The target was a GST N-terminal domain-containing protein from Thermoleophilia. Its binding site comprised an exposed β-strand, the loops around it and neighbouring helices, including a largely nonpolar stretch at the C-terminus.

Target sequence: MIQVFQAEWCPFSAQVRERLNELDLPFVALPVPVAREERTVMEERTGTRAIPAVILEDGTVLAGDASEIIAQLDERFPEPPGAEQHREALAEHPLGRIIG

Starting sequence of the 93-residue minibinder: GNLIIEYNLFDGTYTVTPDANPYKYFDENVPYVIYPRPVKPIPEERIEMFAKVAGISVEQFKEFLEIAGEDARLISIQVNKEEGRVVIIFDLQ

Folding the sequences together gives this model.
Amino acid sequence: MIQVFQAEWCPFSAQVRERLNELDLPFVALPVPVAREERTVMEERTGTRAIPAVILEDGTVLAGDASEIIAQLDERFPEPPGAEQHREALAEHPLGRIIG
Amino acid sequence: GNLIIEYNLFDGTYTVTPDANPYKYFDENVPYVIYPRPVKPIPEERIEMFAKVAGISVEQFKEFLEIAGEDARLISIQVNKEEGRVVIIFDLQ
């Protein structure tokens, strides 16, 4: 399963989570410490302490700006049939807005 | 609203809370799985994957799907291994 080091309060994390939802890609949301210097587990697995960072099922790490991560997701995963209908359903029942 | 099932991994008991506030059950410090698409019927291979993620039997997970109802959308699964606690959140449409 895809793994995402992220925080619920981070707007860049939200962008990546939203794109994964639009691509119909289930994922594990992994929390990180607020203090960047404490993110040692994340750094070991991804090479960075910057959130978000994505680990694909094959172990590939997607890191960088949220837009760069999303571009790499888009290169690998085509939009599923009904993506627009899915976006409309998420707007009515947003999973990420459970927190916010 | 949301329907929430709490499952105890230690003794196999569970509770069902209809019309729940998910913020009372969501712990941002615990990893969780997001199920992004309202697929009906849910493919058998996805049911098997979700049961494995939750650490419960396929039969038990199917019972939870029946409790939630055919119009329910699975939103997330959160597992706290230390407490032996599984939280399953559905959105009822």
């Amino acid at each position: 399963m895809i793994q995402v080091f992220q925080a619920e309060w981070c707007p860049f994390s939200a962008q990546v989570r939203e794109r994964l939802n639009e691509l119909d890609l289930p994922f594990v949301a992994l929390p990180v410490p607020v203090a960047r210097e404490e993110r040692t587990v994340m750094e070991e697995r991804t090479g960075t302490r910057a959130i978000p960072a994505v680990i694909l099922e094959d172990g590939t790490v997607l890191a960088g700006d949220a837009s760069e991560i999303i571009a790499q997701l888009d290169e690998r995963f085509p939009e599923p049939p009904g993506a627009e209908q899915h976006r409309e359903a998420l707007a009515e029942h947003p999973l990420g807005r459970i927190i916010g | 609203g949301n329907l929430i099932i709490e499952y105890n991994l230690f003794d196999g008991t569970y509770t069902v809370t209809p019309d729940a506030n998910p913020y009372k059950y969501f712990d941002e410090n615990v990893p969780y799985v997001i199920y992004p698409r309202p697929v009906k019927p849910i493919p058998e291979e996805r049911i098997e994957m979700f049961a494995k993620v939750a650490g419960i039997s396929v039969e038990q997970f199917k019972e939870f799907l029946e409790i939630a109802g055919e119009d329910a959308r699975l939103i997330s699964i959160q597992v706290n291994k230390e407490e032996g606690r599984v939280v399953i959140i559905f959105d009822l449409q």

Every structure and effect on binding described here was computed, not measured.

In the starting model, the binder's third strand paired with the target strand through backbone hydrogen bonds from binder Tyr32 to target Ala29 and from binder Ile34 to target Phe27. Binder Tyr32 also hydrogen-bonded to target Glu8, and binder Arg46 formed a salt bridge with target Asp24. Each variant was made from the best design so far, called the parent sequence, and compared with it.

## Variant 1: F26N+R37K+R73E

The mutations F26N+R37K+R73E were expected to reduce affinity. In the parent, binder Phe26 lay against target Glu8 and binder Arg37 against target His86, while binder Arg73 grazed target Ala89, Leu90 and His93. The variant could not be placed reliably on the target, so the loss could not be traced to any one mutation.

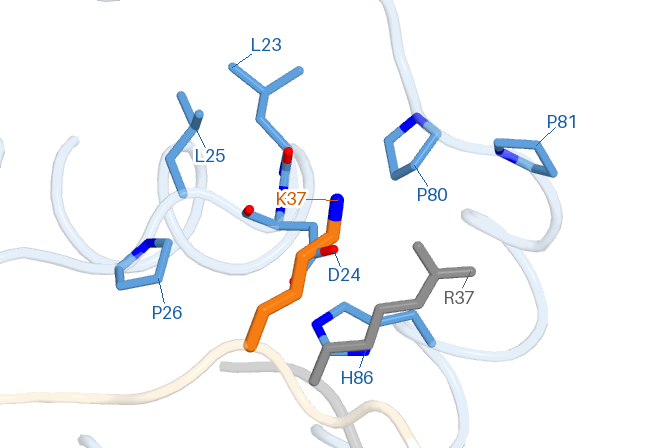
R37K overlaid on the parent's pose near target Asp24 and His86, with the old side chain gray, the new one orange and target residues blue. Here and below, any dashes link polar atoms that lie close in one sampled model; the description keeps to bonds found in a majority of the models.

## Variant 2: R37Y+R46Y+M49W

Combining R37Y+R46Y+M49W gave a poorer predicted binder. Aromatic rings replaced binder side chains that had met target His86, Asp24 and Met1, respectively. Tyrosine cannot reproduce the salt bridge of binder Arg46, which may have mattered, but the new pose was too uncertain to interpret.

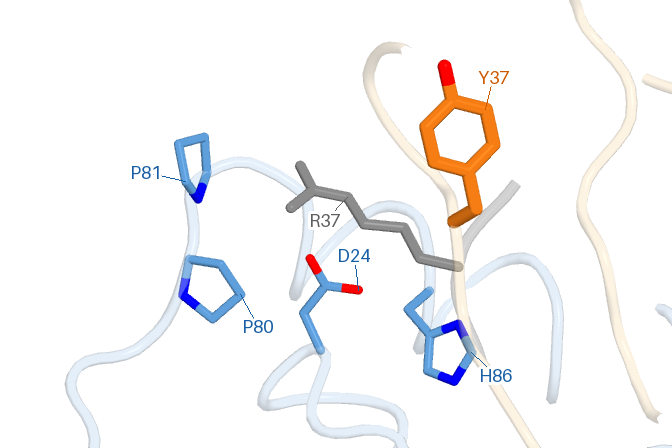
R37Y with target Asp24, Pro80, Pro81 and His86.

## Variant 3: Y23K+E28P

The pair Y23K+E28P was expected to enhance affinity. Binder Tyr23 had hydrogen-bonded to the backbone of target Arg97 and rested on target Ile98, while binder Glu28 had skimmed target Glu8 and Pro31. Both new residues contacted target Ile99, and binder Tyr32 gained contact with target Ile98, although binder Pro36 lost target residues 24–26. Removing a carboxylate near target Glu8 or stiffening the loop with proline may have helped. Both mutations were carried forward.

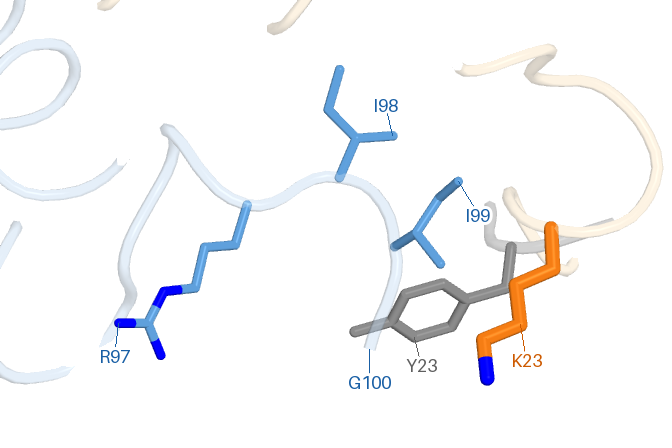
Y23K beside target Arg97, Ile98, Ile99 and Gly100.

## Variant 4: I34Y

The single mutation I34Y produced a better predicted binder. Like isoleucine, the tyrosine lay against target Phe27 and paired with its backbone, but it also reached target Arg17, Asn21 and Ile98. A long aromatic side chain with a polar tip probably suited this mixed polar and nonpolar surface. Elsewhere, binder Tyr35 gained a hydrogen bond to target Asp24, and binder Pro28 met target Glu8. I34Y joined the parent sequence.

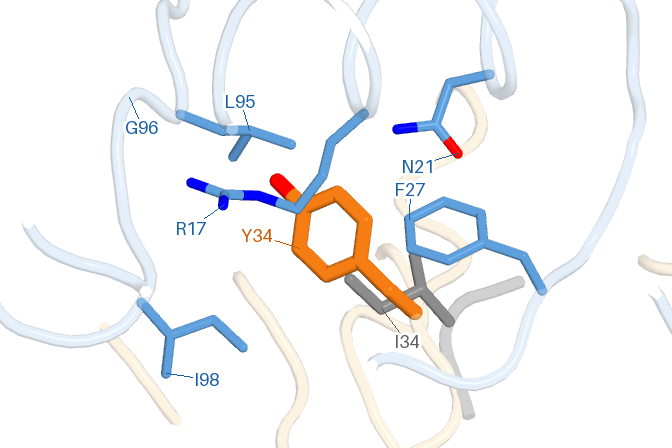
I34Y among target Arg17, Asn21, Phe27 and Ile98.

## Variant 5: K23M

Predicted affinity fell with K23M. Binder Lys23 had contacted target Ile99, whereas methionine lay on target Ile98. Binder Tyr32 and Tyr34 gained contacts at the target's C-terminus, but binder Phe26 and Pro28 lost theirs, and Tyr32 lost a hydrogen bond to target Gln6. The more hydrophobic residue appeared to rearrange the packing at a net cost, and lysine was retained.

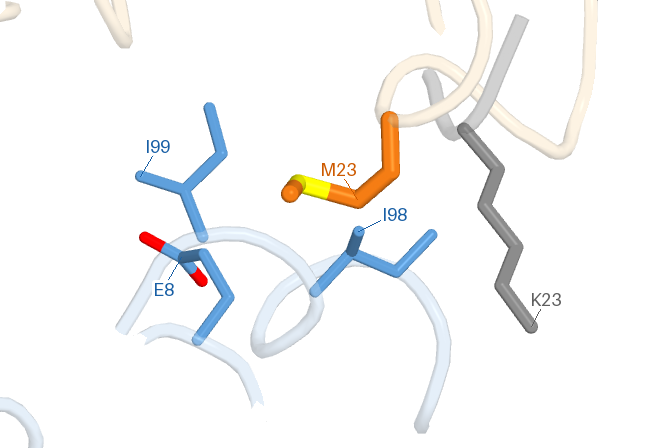
K23M near target Glu8, Ile98 and Ile99, with the parent overlaid on the new pose.

## Variant 6: Y32M+P36I

The Y32M+P36I variant was a poorer predicted binder. Binder Met32 preserved the backbone pairing with target Ala29 but lost the tyrosine's packing and its hydrogen bonds to target Gln6 and Glu8. Binder Ile36 kept the proline's contacts with target Asn21 and Leu95 and added target His86. Loss of the ring and its hydroxyl was the likelier cause, though neither mutation was tested alone.

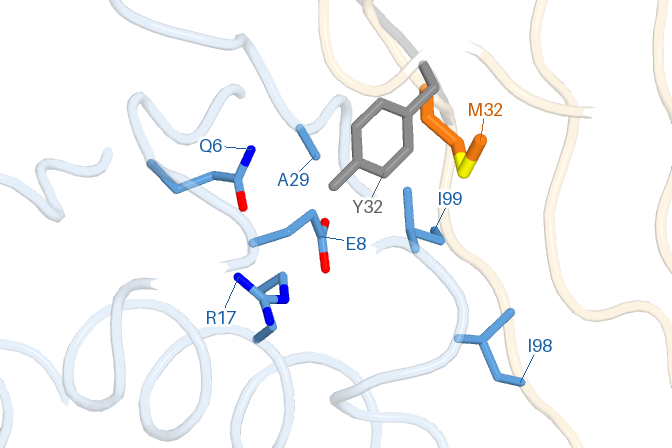
Y32M with target Gln6, Glu8, Ala29 and Ile98.

## Variant 7: N29R+M49E+S76L

Together, N29R+M49E+S76L were expected to enhance affinity. Binder position 29 remained at the fringe of target Pro31, and binder Glu49 only brushed target Met1, where methionine had packed against target Met1 and Pro26. Binder Leu76 settled on target Ile99, replacing a serine that had scarcely reached target Ile98. This hydrophobic pairing may have contributed, as may the return of binder Pro36 to target residues 24–26. Although binder Tyr32 lost contact with target Gln6 and Ile98, the variant became the parent sequence.

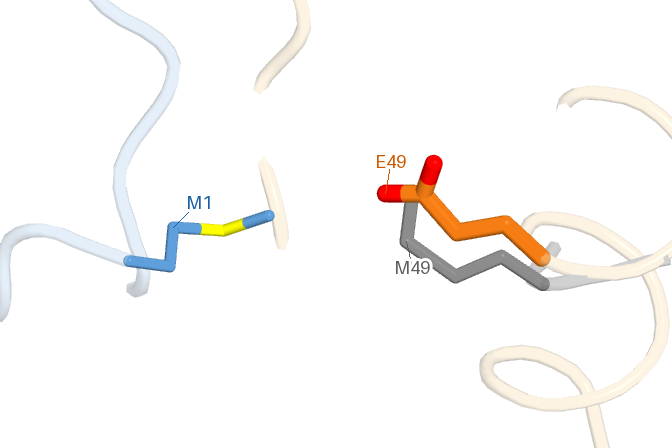
M49E beside target Met1, with the parent overlaid on the new pose.

## Variant 8: R29S+V33F

R29S+V33F was expected to reduce affinity sharply. Binder Ser29, like the arginine, hardly engaged target Pro31. Binder Phe33 kept the valine's contact with target Met1 and extended to target Pro26, while binder Phe26 lost target Glu8. Replacing a compact, strand-favoring valine with a bulky ring may have strained the paired strands, but the contacts did not explain so large a loss.

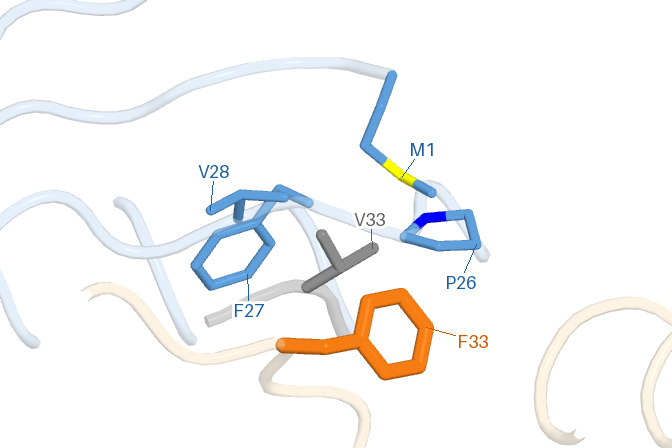
V33F with target Met1, Pro26, Phe27 and Val28.

## Variant 9: F26L+R29W+E49F

A poorer predicted binder resulted from F26L+R29W+E49F. Binder Trp29 found target Val34, but binder Leu26 gave up the phenylalanine's packing against target Glu8 and merely grazed target Ile98. Binder Phe49 made no lasting contact. The tryptophan's gain apparently failed to offset the other changes.

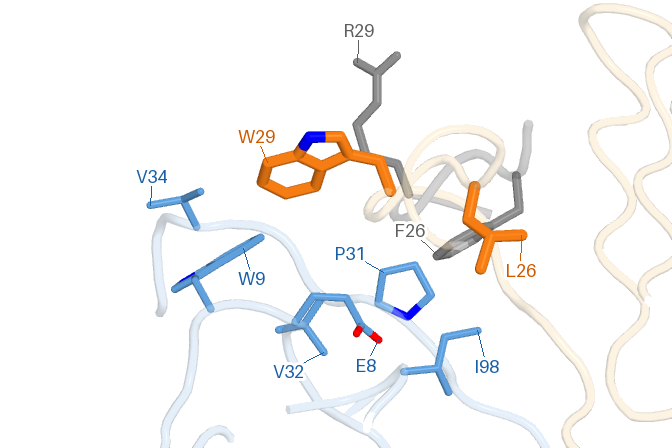
R29W and F26L with target Glu8, Pro31, Val34 and Ile98.

## Variant 10: K23Y+V30I

With K23Y+V30I, affinity was expected to decline. Binder Tyr23 packed against target Ile98 and hydrogen-bonded to its backbone, where the lysine had made only glancing contact. Binder position 30 stayed at the edge of target Pro31, and binder Tyr35 gained target Pro26. These added contacts did not account for the outcome, showing that a fuller interface need not be a better one.

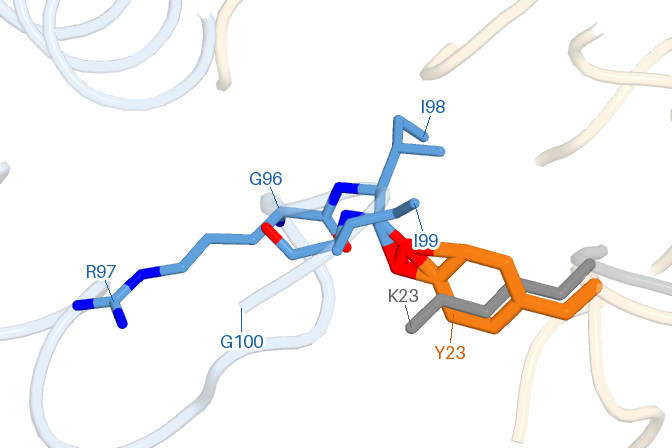
K23Y beside the target segment from Gly96 to Gly100.

## Variant 11: I75R+L76Y

Predicted affinity was essentially unchanged by I75R+L76Y. Neither residue at binder position 75 engaged the target consistently. Binder Tyr76 lost the leucine's contact with target Ile99 and only skimmed target Gly96 and Arg97, while binder Arg37 gained a salt bridge to target Asp24. The effects may have cancelled, and the parent sequence was kept.

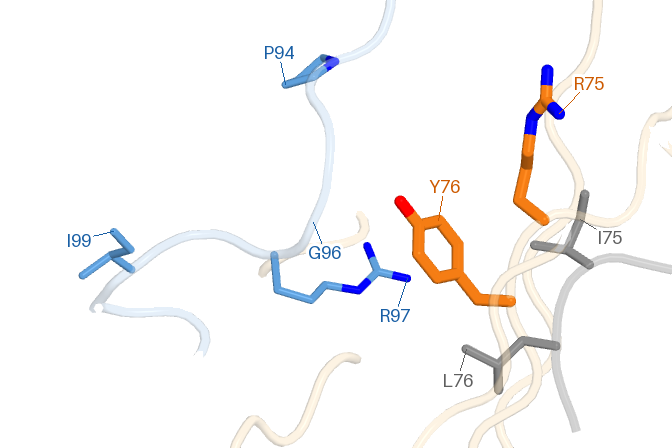
L76Y and I75R with target Pro94, Gly96, Arg97 and Ile99.

## Variant 12: P36Y+I75V

P36Y+I75V yielded a better predicted binder. Binder Pro36 had lain against target Asn21 and residues 24–26, whereas Tyr36 made a backbone hydrogen bond to target Asn21 and reached target Leu90. Proline lacks a backbone NH, so its replacement plausibly enabled that bond. Binder Val75 contacted target Ile98, which the isoleucine had not. In addition, binder Tyr34 gained target Leu95, and binder Tyr35 hydrogen-bonded to target Asp24. The two mutations could not be credited separately, and both were carried forward.

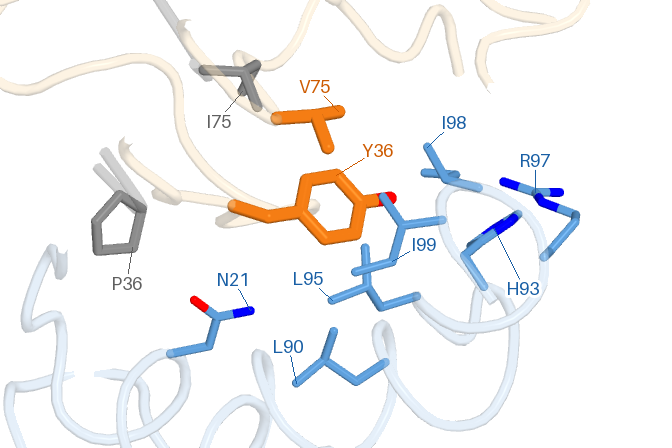
P36Y and I75V with target Asn21, Leu90, Leu95 and Ile98.

## Variant 13: Y36S+K81E

The mutations Y36S+K81E were expected to reduce affinity. Binder Ser36 retained the backbone hydrogen bond to target Asn21 but no longer reached target Leu90. Binder position 81 had no persistent contact before or after. This suggested that the tyrosine ring contributed beyond the backbone bond, although an effect of the charge reversal could not be excluded.

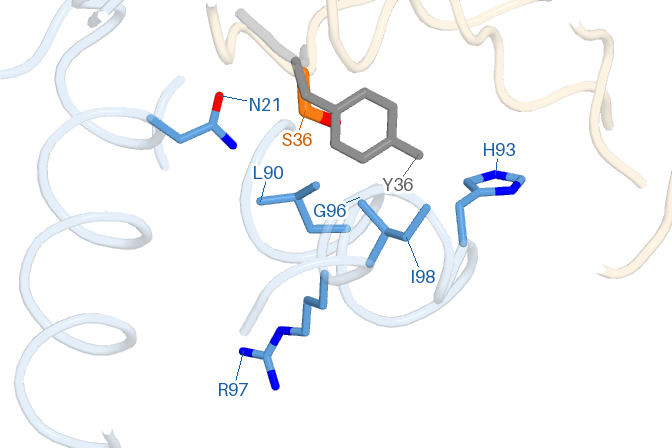
Y36S near target Asn21, Leu90 and His93.

## Variant 14: V33L+Y36Q

The V33L+Y36Q variant was a far poorer predicted binder. Binder Leu33 still touched target Met1, and binder Gln36 kept the backbone bond to target Asn21 while exchanging target Leu90 for Leu95. Binder Tyr34 and Asp91 lost target Leu95 and Ile98, respectively, and binder Glu49 approached the like-charged target Glu57. As in variant 8, a large loss accompanied replacement of binder Val33, suggesting a preference for its small, β-branched side chain.

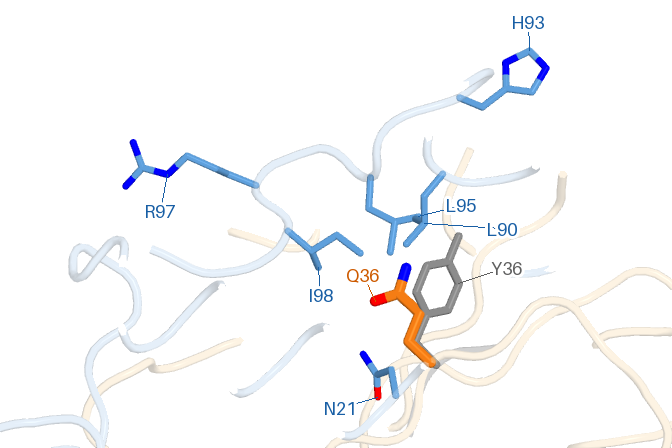
Y36Q with target Asn21, Leu90, Leu95 and Ile98.

## Variant 15: P43T

P43T left predicted affinity about the same and was not adopted. Neither proline nor threonine at this binder loop position made sustained contact with the target, consistent with a tolerant site outside the interface.

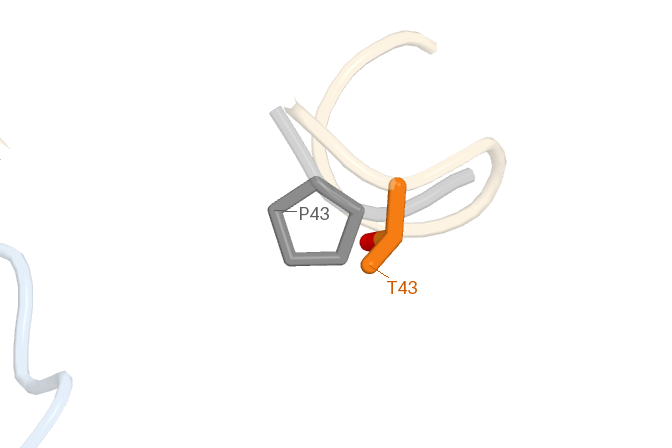
P43T, with no target residue close enough to be drawn.

## Variant 16: Q78E

Q78E was expected to reduce affinity. This position in the binder's fourth strand had no stable target contact in either form. Binder Phe26 and Leu76 gained contact with target Ile98, binder Asp91 lost it, and binder Glu49 came near target Glu57. The added negative charge may have acted indirectly, but the cause remained unclear.

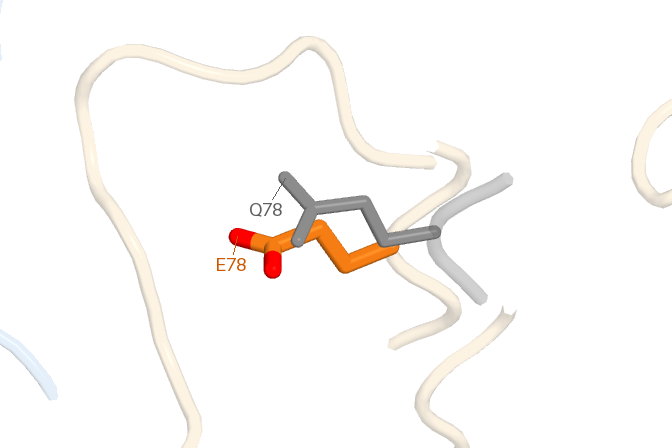
Q78E, with no target residue near enough to appear.

## The final design

Variant 12 was the best overall and a far better predicted binder than the starting design. It carried Y23K+E28P+N29R+I34Y+P36Y+M49E+I75V+S76L, and its interface was modelled with confidence.

Final sequence: GNLIIEYNLFDGTYTVTPDANPKKYFDPRVPYVYYYRPVKPIPEERIEEFAKVAGISVEQFKEFLEIAGEDARLVLIQVNKEEGRVVIIFDLQ

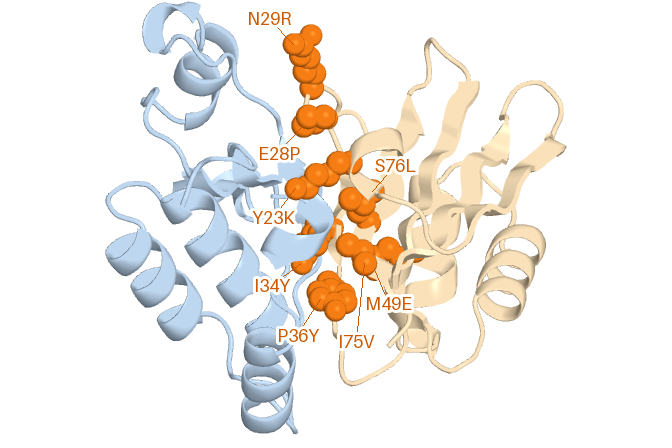
The final complex, with the target pale blue, the binder pale orange and side chains that differ from the start as orange spheres.

## What the target wants from a binder

The predictions favored a binder strand paired with the backbone of target Phe27 and Ala29, with tyrosines supplying both packing and hydrogen bonds. Binder Tyr32 bonded to target Glu8, Tyr34 covered target Asn21, Phe27 and Leu95, and Tyr35 bonded to target Asp24. Just beyond the strand, binder Tyr36 combined a backbone bond to target Asn21 with packing against target Leu90. Only I34Y was shown to help in isolation. Among these rings, a compact valine was preferred at binder position 33, against target Met1.

Around the strand, the favored design placed binder Arg37 and Arg46 at target Asp24 and binder Pro38 against target His86, Ala89 and Leu90. Nonpolar binder residues, including Pro22, Phe26 and Val75, covered target Ile98 and Ile99, yet lysine was preferred to methionine or tyrosine at nearby binder position 23.

The predictions argued against enlarging binder Val33, removing the rings at binder positions 26, 32 or 36, or replacing the arginines near target Asp24, although all of this evidence came from combined mutations. Methionine at binder position 23 and glutamate at position 78 were each disfavored on their own.